# Editing an antibody Fv against a bacterial C-methyltransferase domain-containing protein

The target was a bacterial C-methyltransferase domain-containing protein, or a domain of it: MTPKGVTEKSRLTYEYIQYSYNFYKNARQKLRDLYSDLERKGVKRIVFYGASDLAEIAYLSLQETNLELVAVVDDEKMGKKFMRFAVAGPAILGSVAHDVILITSINSTQIILRNIAAMGISPQDVVQIG

The starting antibody Fv, numbered sequentially along each chain, was: VH: EVQLVESGGDLVKPGGSLKLSCAASRFTDEYDVMSWVRQTPDKRLEWVATINYDGKFIYYPDSVKGRFTISRDNAKNTLYLQMSSLRSEDTAMYYCARLEDYYIEYWGQGTSVTVSS VL: DVVMTQTPLSLPVSLGDQASISCRSSQSLVLFNGENELHWYLQKPGQSPKVLMYKASNRASGVSDRFSGSGSGTDFTLKISRVEAEDLGVYFCSQGWSAPQTFGAGTKLELK

Backbone model:
């Protein structure tokens, strides 16, 4: 590996890290604002729909609040681990006590909204980031 | 852009069965949520069934639960409603519908079902 | 189930008139974001219904700006600024707040 090649690879790697950090910071701020609004409205119990990297950021921001994560659901990742939770199938939304469902997916939001509607779940219970 | 054409409506006796079909010109994407909605002779509208894109999530109101079955065949772009134990109050124009979230974005042409002795 | 009550059931008009149709729900339809799960459909004579308004005040694609929707909570109004012949038919409101989705009985807009 040449000195130029090492320097260019290091610079590109640093630029990717900085981009990811800025995304993280922006997502954290949107989530803080959202969680503050939910607490003001009396929300206590949250379900995440989408076991994703965005859900990890949402979980971290949630720790700064009095809100409780009661379940994580996903259409495709049932049985996998998300933090201290076993990811459940979305059918448990009919039985788990919760105040809101937070959509924690970037690229599956429309599919998730359509599944929630088809289950007969009230749109009152659904919150999106942003 | 989406055309929905229902078929299979007929005159049947109480206690009978009937299967309705709905042909879509195309589903607009692979994640369409589909419903059946009926309009009774007094022109009132009643939601009958909803199914998500892969058939894993289905909802029926109590009025038809246990008697009607919604299904879909995505390879054929077709939605079905299997009706059994039909009653006179099931007499209606049956519409195939595509939902956008919680409202009906597209309605079909309708197929008429009459339940009479 | 959420009960939707429309008034009037019949609304005779002359072309060019302003028309107003009321819809009342048995419970609030307000969501967390302030939007209302109240929708309007128009069924022209001999046709199936078509979406007219969604979430109280948003016009569906291709709907004239002569139509406006207002209201929040339990009381909603659809207004037509100048009635044209193509507006005649039956107007239905519906709610998407709670399954099953329910509809008003309809308001027939017809010529005097």
């Amino acid at each position: 590996m040449t000195p130029k090649g090492v320097t260019e690879k290091s610079r590109l790697t640093y630029e990717y890290i900085q981009y990811s950090y800025n995304f993280y910071k922006n997502a954290r701020q949107k989530l803080r604002d959202l969680y503050s609004d939910l607490e003001r409205k009396g929300v206590k119990r949250i379900v995440f729909y989408g076991a994703s990297d965005l859900a990890e950021i949402a979980y971290l921001s949630l720790q700064e609040t009095n809100l409780e994560l009661v379940a994580v659901v996903d259409d495709e990742k049932m049985g996998k681990k998300f933090m201290r939770f076993a990811v459940a199938g979305p059918a448990i939304l009919g039985s788990v006590a919760h105040d809101v469902i937070l959509i924690t997916s970037i690229n599956s939001t429309q599919i998730i909204l359509r599944n929630i509607a088809a289950m007969g779940i009230s749109p009152q219970d659904v919150v999106q980031i942003g | 852009e989406v055309q929905l054409v229902e078929s299979g409506g007929d005159l049947v006796k109480p206690g009978g069965s009937l299967k309705l079909s709905c042909a879509a010109s195309r589903f607009t994407d692979e994640y369409d949520v589909m419903s059946w909605v009926r309009q009774t002779p007094d022109k009132r509208l009643e939601w009958v069934a909803t199914i998500n894109y892969d058939g894993k999530f289905i909802y029926y109101p109590d009025s038809v639960k246990g008697r009607f079955t919604i299904s879909r065949d995505n390879a054929k772009n077709t939605l079905y409603l299997q009706m059994s134990s039909l009653r006179s109050e099931d007499t209606a124009m049956y519409y195939c519908a595509r939902l956008e979230d919680y409202y009906i974005e597209y309605w079909g042409q309708g197929t008429s079902v009459t339940v009479s002795s | 189930d959420v009960v939707m009550t429309q008034t009037p059931l019949s609304l005779p008009v002359s072309l060019g008139d302003q028309a107003s149709i009321s819809c009342r729900s048995s419970q609030s339809l307000v969501l967390f974001n302030g939007e209302n799960e109240l929708h309007w459909y128009l069924q022209k004579p001999g046709q199936s219904p078509k979406v007219l308004m969604y979430k109280a005040s948003n016009r569906a694609s291709g709907v004239s700006d002569r139509f406006s929707g207002s209201g929040s909570g339990t009381d909603f109004t659809l207004k037509i600024s100048r009635v044209e012949a193509e507006d005649l038919g039956v107007y239905f409101c519906s709610q998407g707040w709670s399954a099953p989705q329910t509809f008003g009985a309809g308001t027939k807009l017809e010529l005097k």

All structures and binding effects described here were computed, not measured.

## Candidate 1: heavy Y31D + light L31F + light W97F

In the starting design, the first parent, heavy Y31 lay against target I111 and R114 and hydrogen-bonded to R114 through its backbone. Light L31 touched target P123 and Q124, while light W97 met target Q124 and bonded through its backbone to S122.

Relative to the parent, these edits made the predicted interaction far weaker and were dropped. The candidate could not be placed reliably on the target. Trading a large ring for a small, charged aspartate may have hurt, but no edit was isolated.

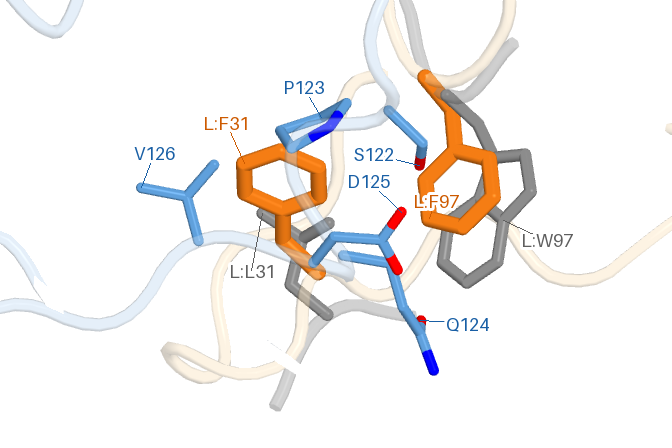
Light W97F + L31F are overlaid on the parent's pose near target S122 to V126, with old side chains gray, new ones orange and target residues blue. These views use one predicted model apiece and draw its polar contacts as dashes; some don't hold up in repeat predictions, and the text doesn't count them.

## Candidate 2: heavy V33F

Heavy V33, in CDR-H1, rested against target R114.

For predicted binding, V33F was very harmful, and valine stayed. No dependable model of the complex emerged. The likely inference was that this position lacked room for a phenyl ring in the starting pose.

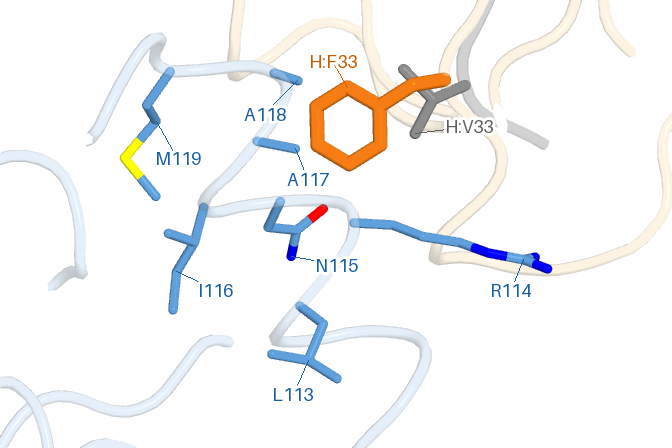
Heavy V33F is overlaid on the parent's pose beside target L113 to M119.

## Candidate 3: light E37F + W97F + A99K

Light E37 lay against target P123, light W97 engaged target S122 and Q124, and light A99 touched target G120.

Applied together, these edits were predicted to benefit binding, and the candidate became the parent. Light F37 and F97 both contacted target P123. Light F97 also kept the tryptophan's partners and added a main-chain hydrogen bond to the backbone of target Q124, while light K99 bonded to the backbone of target G120.

The antibody shifted as well. Heavy D29 lost its salt bridge to target R114, and heavy Y31 gave up its I111 contact and R114 hydrogen bond while gaining target A118. Heavy N52 reached target M119, and heavy F57 reached target L93. Aromatic faces pair well with proline rings, so surrounding P123 probably helped, although the credit belonged to the whole set.

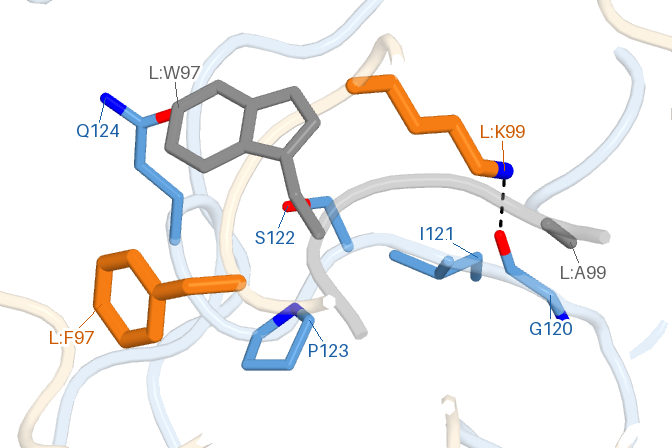
Light W97F + A99K are shown with target G120 to Q124.

## Candidate 4: light L31F

In the shifted pose, light L31 of CDR-L1 touched target L113 and P123.

The L31F candidate's affinity was estimated to be higher than the parent's, and the edit was carried forward. Light F31 kept those neighbors and added target V126, suggesting that the ring covered this nonpolar patch more fully. Both L31F and W97F had appeared in candidate 1, so a poor combination had not ruled out its members in another setting.

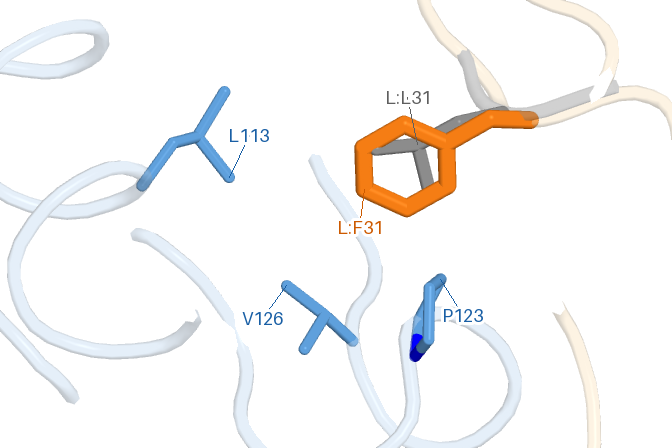
Light L31F is shown with target L113, P123 and V126.

## Candidate 5: heavy F57V + Y59F

In CDR-H2, heavy F57 spanned target L93 and G94 on one helix, M119 on another, and I121 in the following loop. Heavy Y59 touched target G120.

In the modelled complex, this pair was a strongly affinity-reducing change and was discarded. Heavy V57 retained only target G94 and M119, and heavy F59 made no lasting contact. Valine was probably too short to span the patch, though losing the tyrosine hydroxyl may also have mattered.

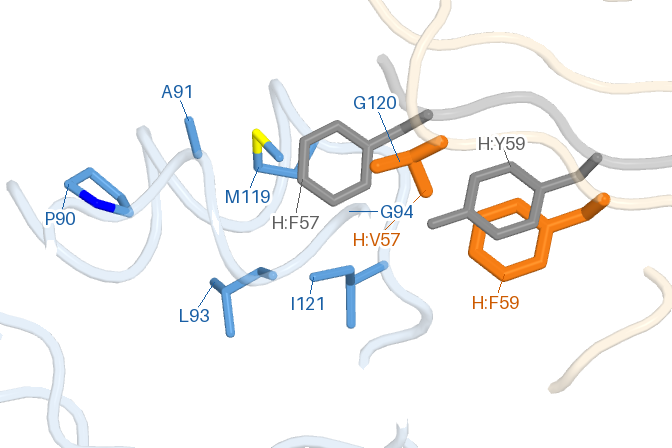
Heavy F57V + Y59F are shown near target L93, G94, M119, G120 and I121.

## Candidate 6: heavy E100R + light V30L

Neither old residue had a persistent target contact in the parent. Heavy E100, in CDR-H3, no longer formed its original salt bridge with target R114.

Relative to the parent, the pair made the predicted interaction stronger, and both edits were kept. Neither new residue engaged the target steadily, and light F32 lost a contact with target I103. The contacts did not explain the gain.

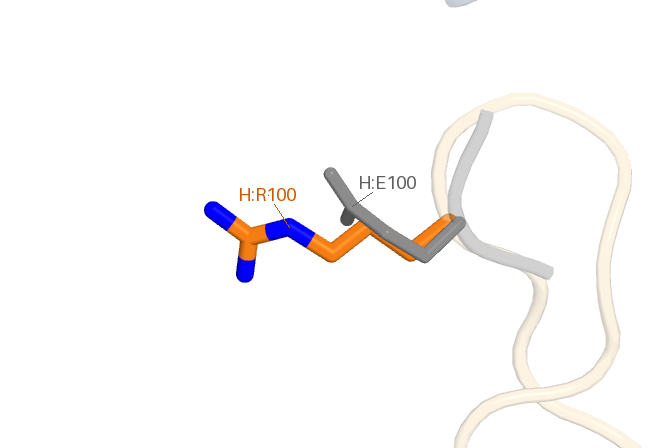
Heavy E100R is shown with no target residue close enough to draw.

## Candidate 7: heavy F57L

The ring of heavy F57 still covered target L93, G94, M119 and I121.

For computed binding, F57L was harmful, so the parent stood. Leucine held the other neighbors but missed target L93, and light K99 lost its hydrogen bond to target G120. Hydrophobicity alone appeared insufficient without the ring's reach.

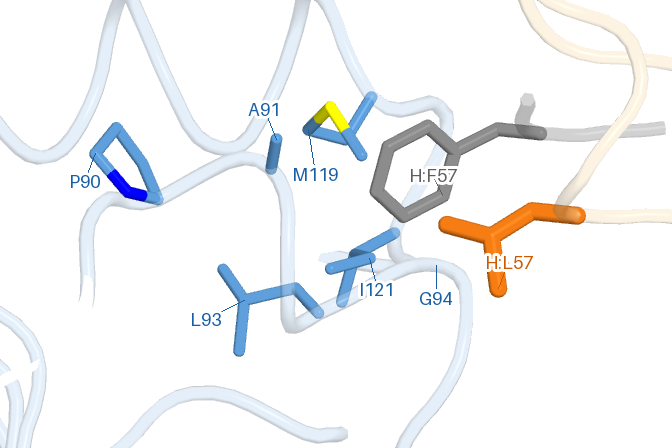
Heavy F57L is shown near target L93, G94, M119 and I121.

## Candidate 8: heavy F57I

This edit put isoleucine in place of the same ring between target L93 and M119.

Applied to this binder, F57I was predicted to be detrimental and was not kept. Like leucine, isoleucine touched target G94, M119 and I121 but not L93. This time the light K99 bond was not lost, which pointed to poorer local packing as the shared cause.

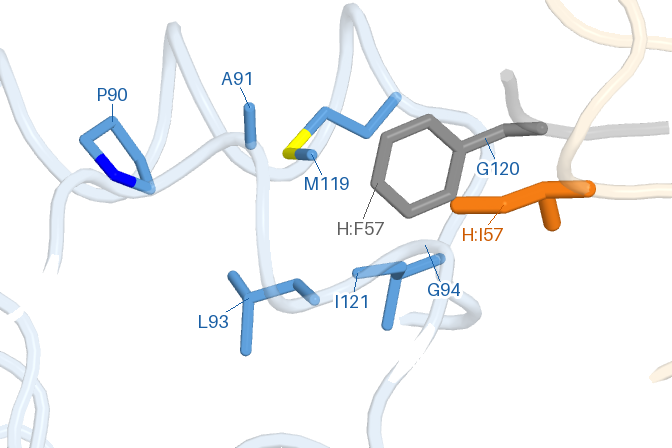
Heavy F57I is shown near target L93, G94 and M119 to I121.

## Candidate 9: light F97I + S98A

In CDR-L3, light F97 lay against target P123 and Q124, with its backbone bonded to S122 and Q124. Light S98 both touched and hydrogen-bonded to target Q124.

This candidate's affinity was estimated to be lower than the parent's, and it was set aside. Light I97 lost the bond to target S122, and light A98, lacking a hydroxyl, lost the bond to target Q124. Light Q27 gained a bond to Q124, apparently without compensating. Either edit could have caused the decline.

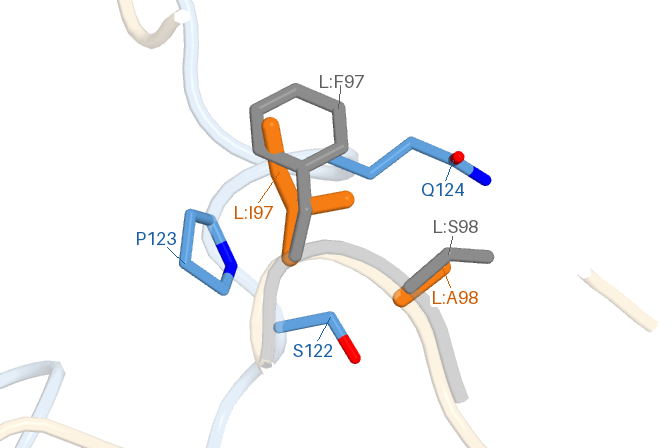
Light F97I + S98A are shown with target S122, P123 and Q124.

## Candidate 10: heavy F57Y + light G96H

Heavy F57 occupied the patch around target L93 and M119, whereas light G96 only grazed target P123.

In the modelled complex, the pair was roughly affinity-neutral, and the parent was retained. Heavy Y57 kept target L93, G94 and M119, lost I121, and hydrogen-bonded to the backbone of P90 and A91. Light H96 remained marginal, and light F97 lost its bond to target S122. Tyrosine seemed tolerable here, with its new bonds perhaps offset by the lost contacts.

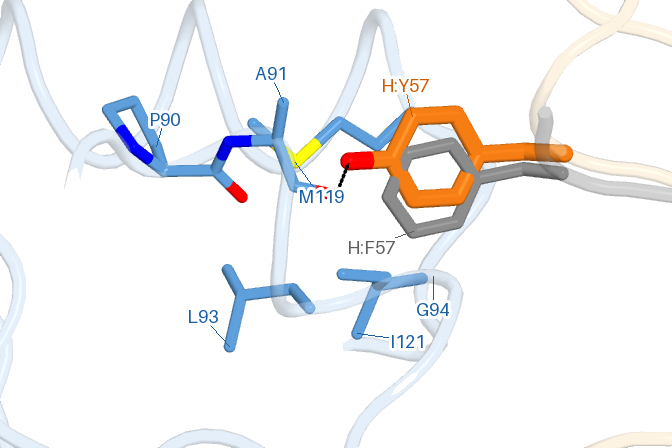
Heavy F57Y is shown with target P90, A91, L93, G94, M119 and I121.

## Candidate 11: heavy F57Q + light F31L + light S98G

Heavy F57 bridged target L93 and M119, light F31 covered target L113, P123 and V126, and light S98 bonded to target Q124.

Relative to the parent, these edits made the computed interaction much weaker and were rejected. No trustworthy placement was found, so new contacts could not be read. Removing two rings and a hydroxyl plausibly weakened several parts of the interface at once.

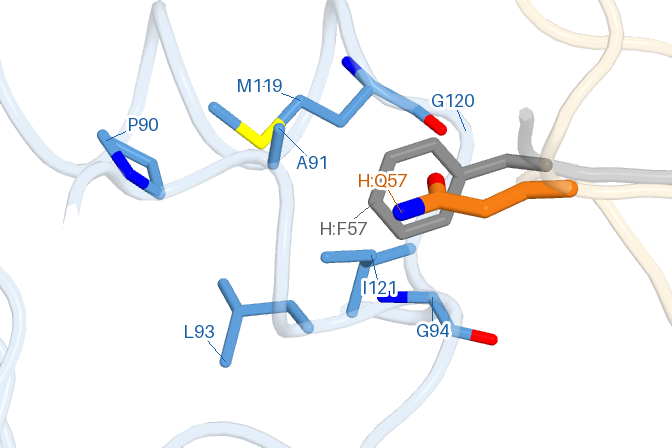
Heavy F57Q is shown near target L93, G94, M119 and I121.

## Candidate 12: light F97H

Light F97 pressed against target P123 and Q124, and its main chain bonded to S122 and Q124.

For modelled binding, F97H was harmful, and phenylalanine stayed. Histidine preserved the hydrogen bonds and the Q124 contact but lost target P123. The smaller, more polar ring probably suited the proline less well, suggesting that this position contributed more than its backbone.

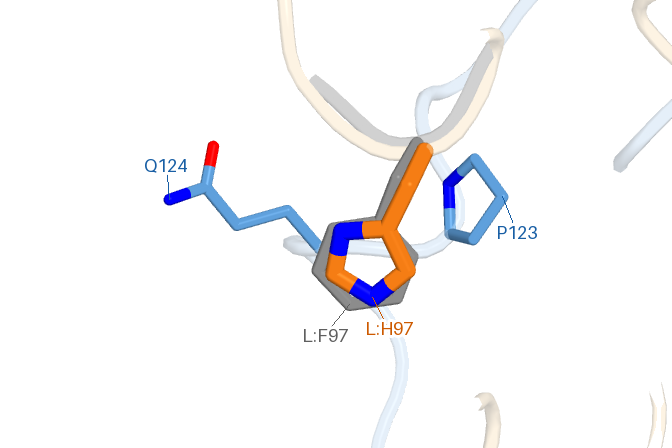
Light F97H is shown with target P123 and Q124.

## Candidate 13: light S98H

Light S98 sat against target Q124 and hydrogen-bonded to it.

Applied to the parent, S98H was predicted to be detrimental and was dropped. Histidine only brushed target S122 and Q124. Light K99 exchanged its bond to target G120 for a backbone hydrogen bond to Q124 and a salt bridge with D125, while light N33 gained target L113. These additions apparently did not replace the close fit of a small polar residue.

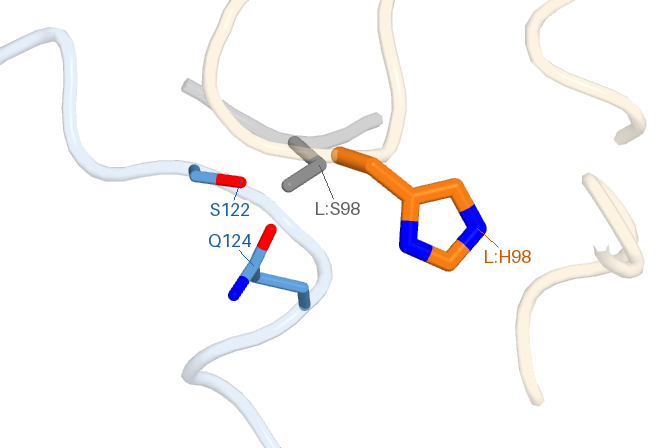
Light S98H is shown with target S122 and Q124.

## Candidate 14: heavy Y31F + heavy F57Y + light N33F

Heavy Y31 rested on target A118, heavy F57 covered the patch around target L93 and M119, and light N33 scarcely reached target L113.

This candidate's affinity was estimated to be far below the parent's, and no edit was kept. Its position on the target was too uncertain to interpret. Because F57Y had been tolerated in candidate 10, suspicion fell on the other two edits or on the combination.

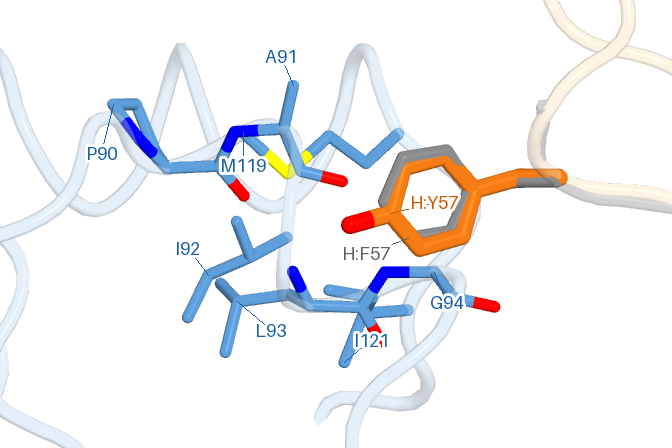
Heavy F57Y is overlaid on the parent's pose near target P90 to G94, M119 and I121.

## The final design and the target's preferences

Candidate 6 was the overall best, with predicted binding far better than the start and a confidently modelled interface. It carried heavy E100R and light V30L + L31F + E37F + W97F + A99K.

Its sequence was: VH: EVQLVESGGDLVKPGGSLKLSCAASRFTDEYDVMSWVRQTPDKRLEWVATINYDGKFIYYPDSVKGRFTISRDNAKNTLYLQMSSLRSEDTAMYYCARLRDYYIEYWGQGTSVTVSS VL: DVVMTQTPLSLPVSLGDQASISCRSSQSLLFFNGENFLHWYLQKPGQSPKVLMYKASNRASGVSDRFSGSGSGTDFTLKISRVEAEDLGVYFCSQGFSKPQTFGAGTKLELK

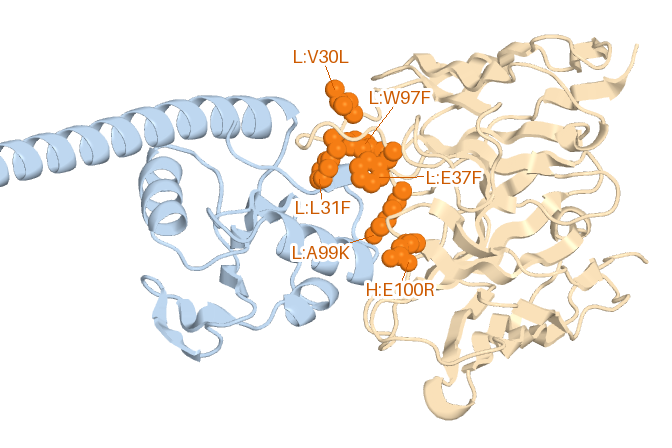
The final complex is shown with the target pale blue, the binder pale orange and side chains that differ from the start as orange spheres.

The predictions favored an aromatic cluster around target P123, built from light F31, F37 and F97 and heavy Y102. Single edits supported phenylalanine over leucine at light 31 and over histidine at light 97. The unedited light F32 extended coverage to target L113 and V126 to Q128. At heavy 57, the predictions favored an aromatic ring long enough to reach both target L93 and M119.

The favored polar contacts largely addressed the target's backbone, with heavy Y102 bonding to A117 and I121, light K99 to G120, and light F97 to Q124. A small, hydrogen-bonding serine suited light 98. Heavy Y31 and V33 remained against target A118, while heavy R100 and light L30 were favored as a pair, for reasons unknown.

The predictions argued against aliphatic replacements at heavy 57, histidine at light 97 or 98, and, at least in the starting pose, a bulky ring at heavy 33.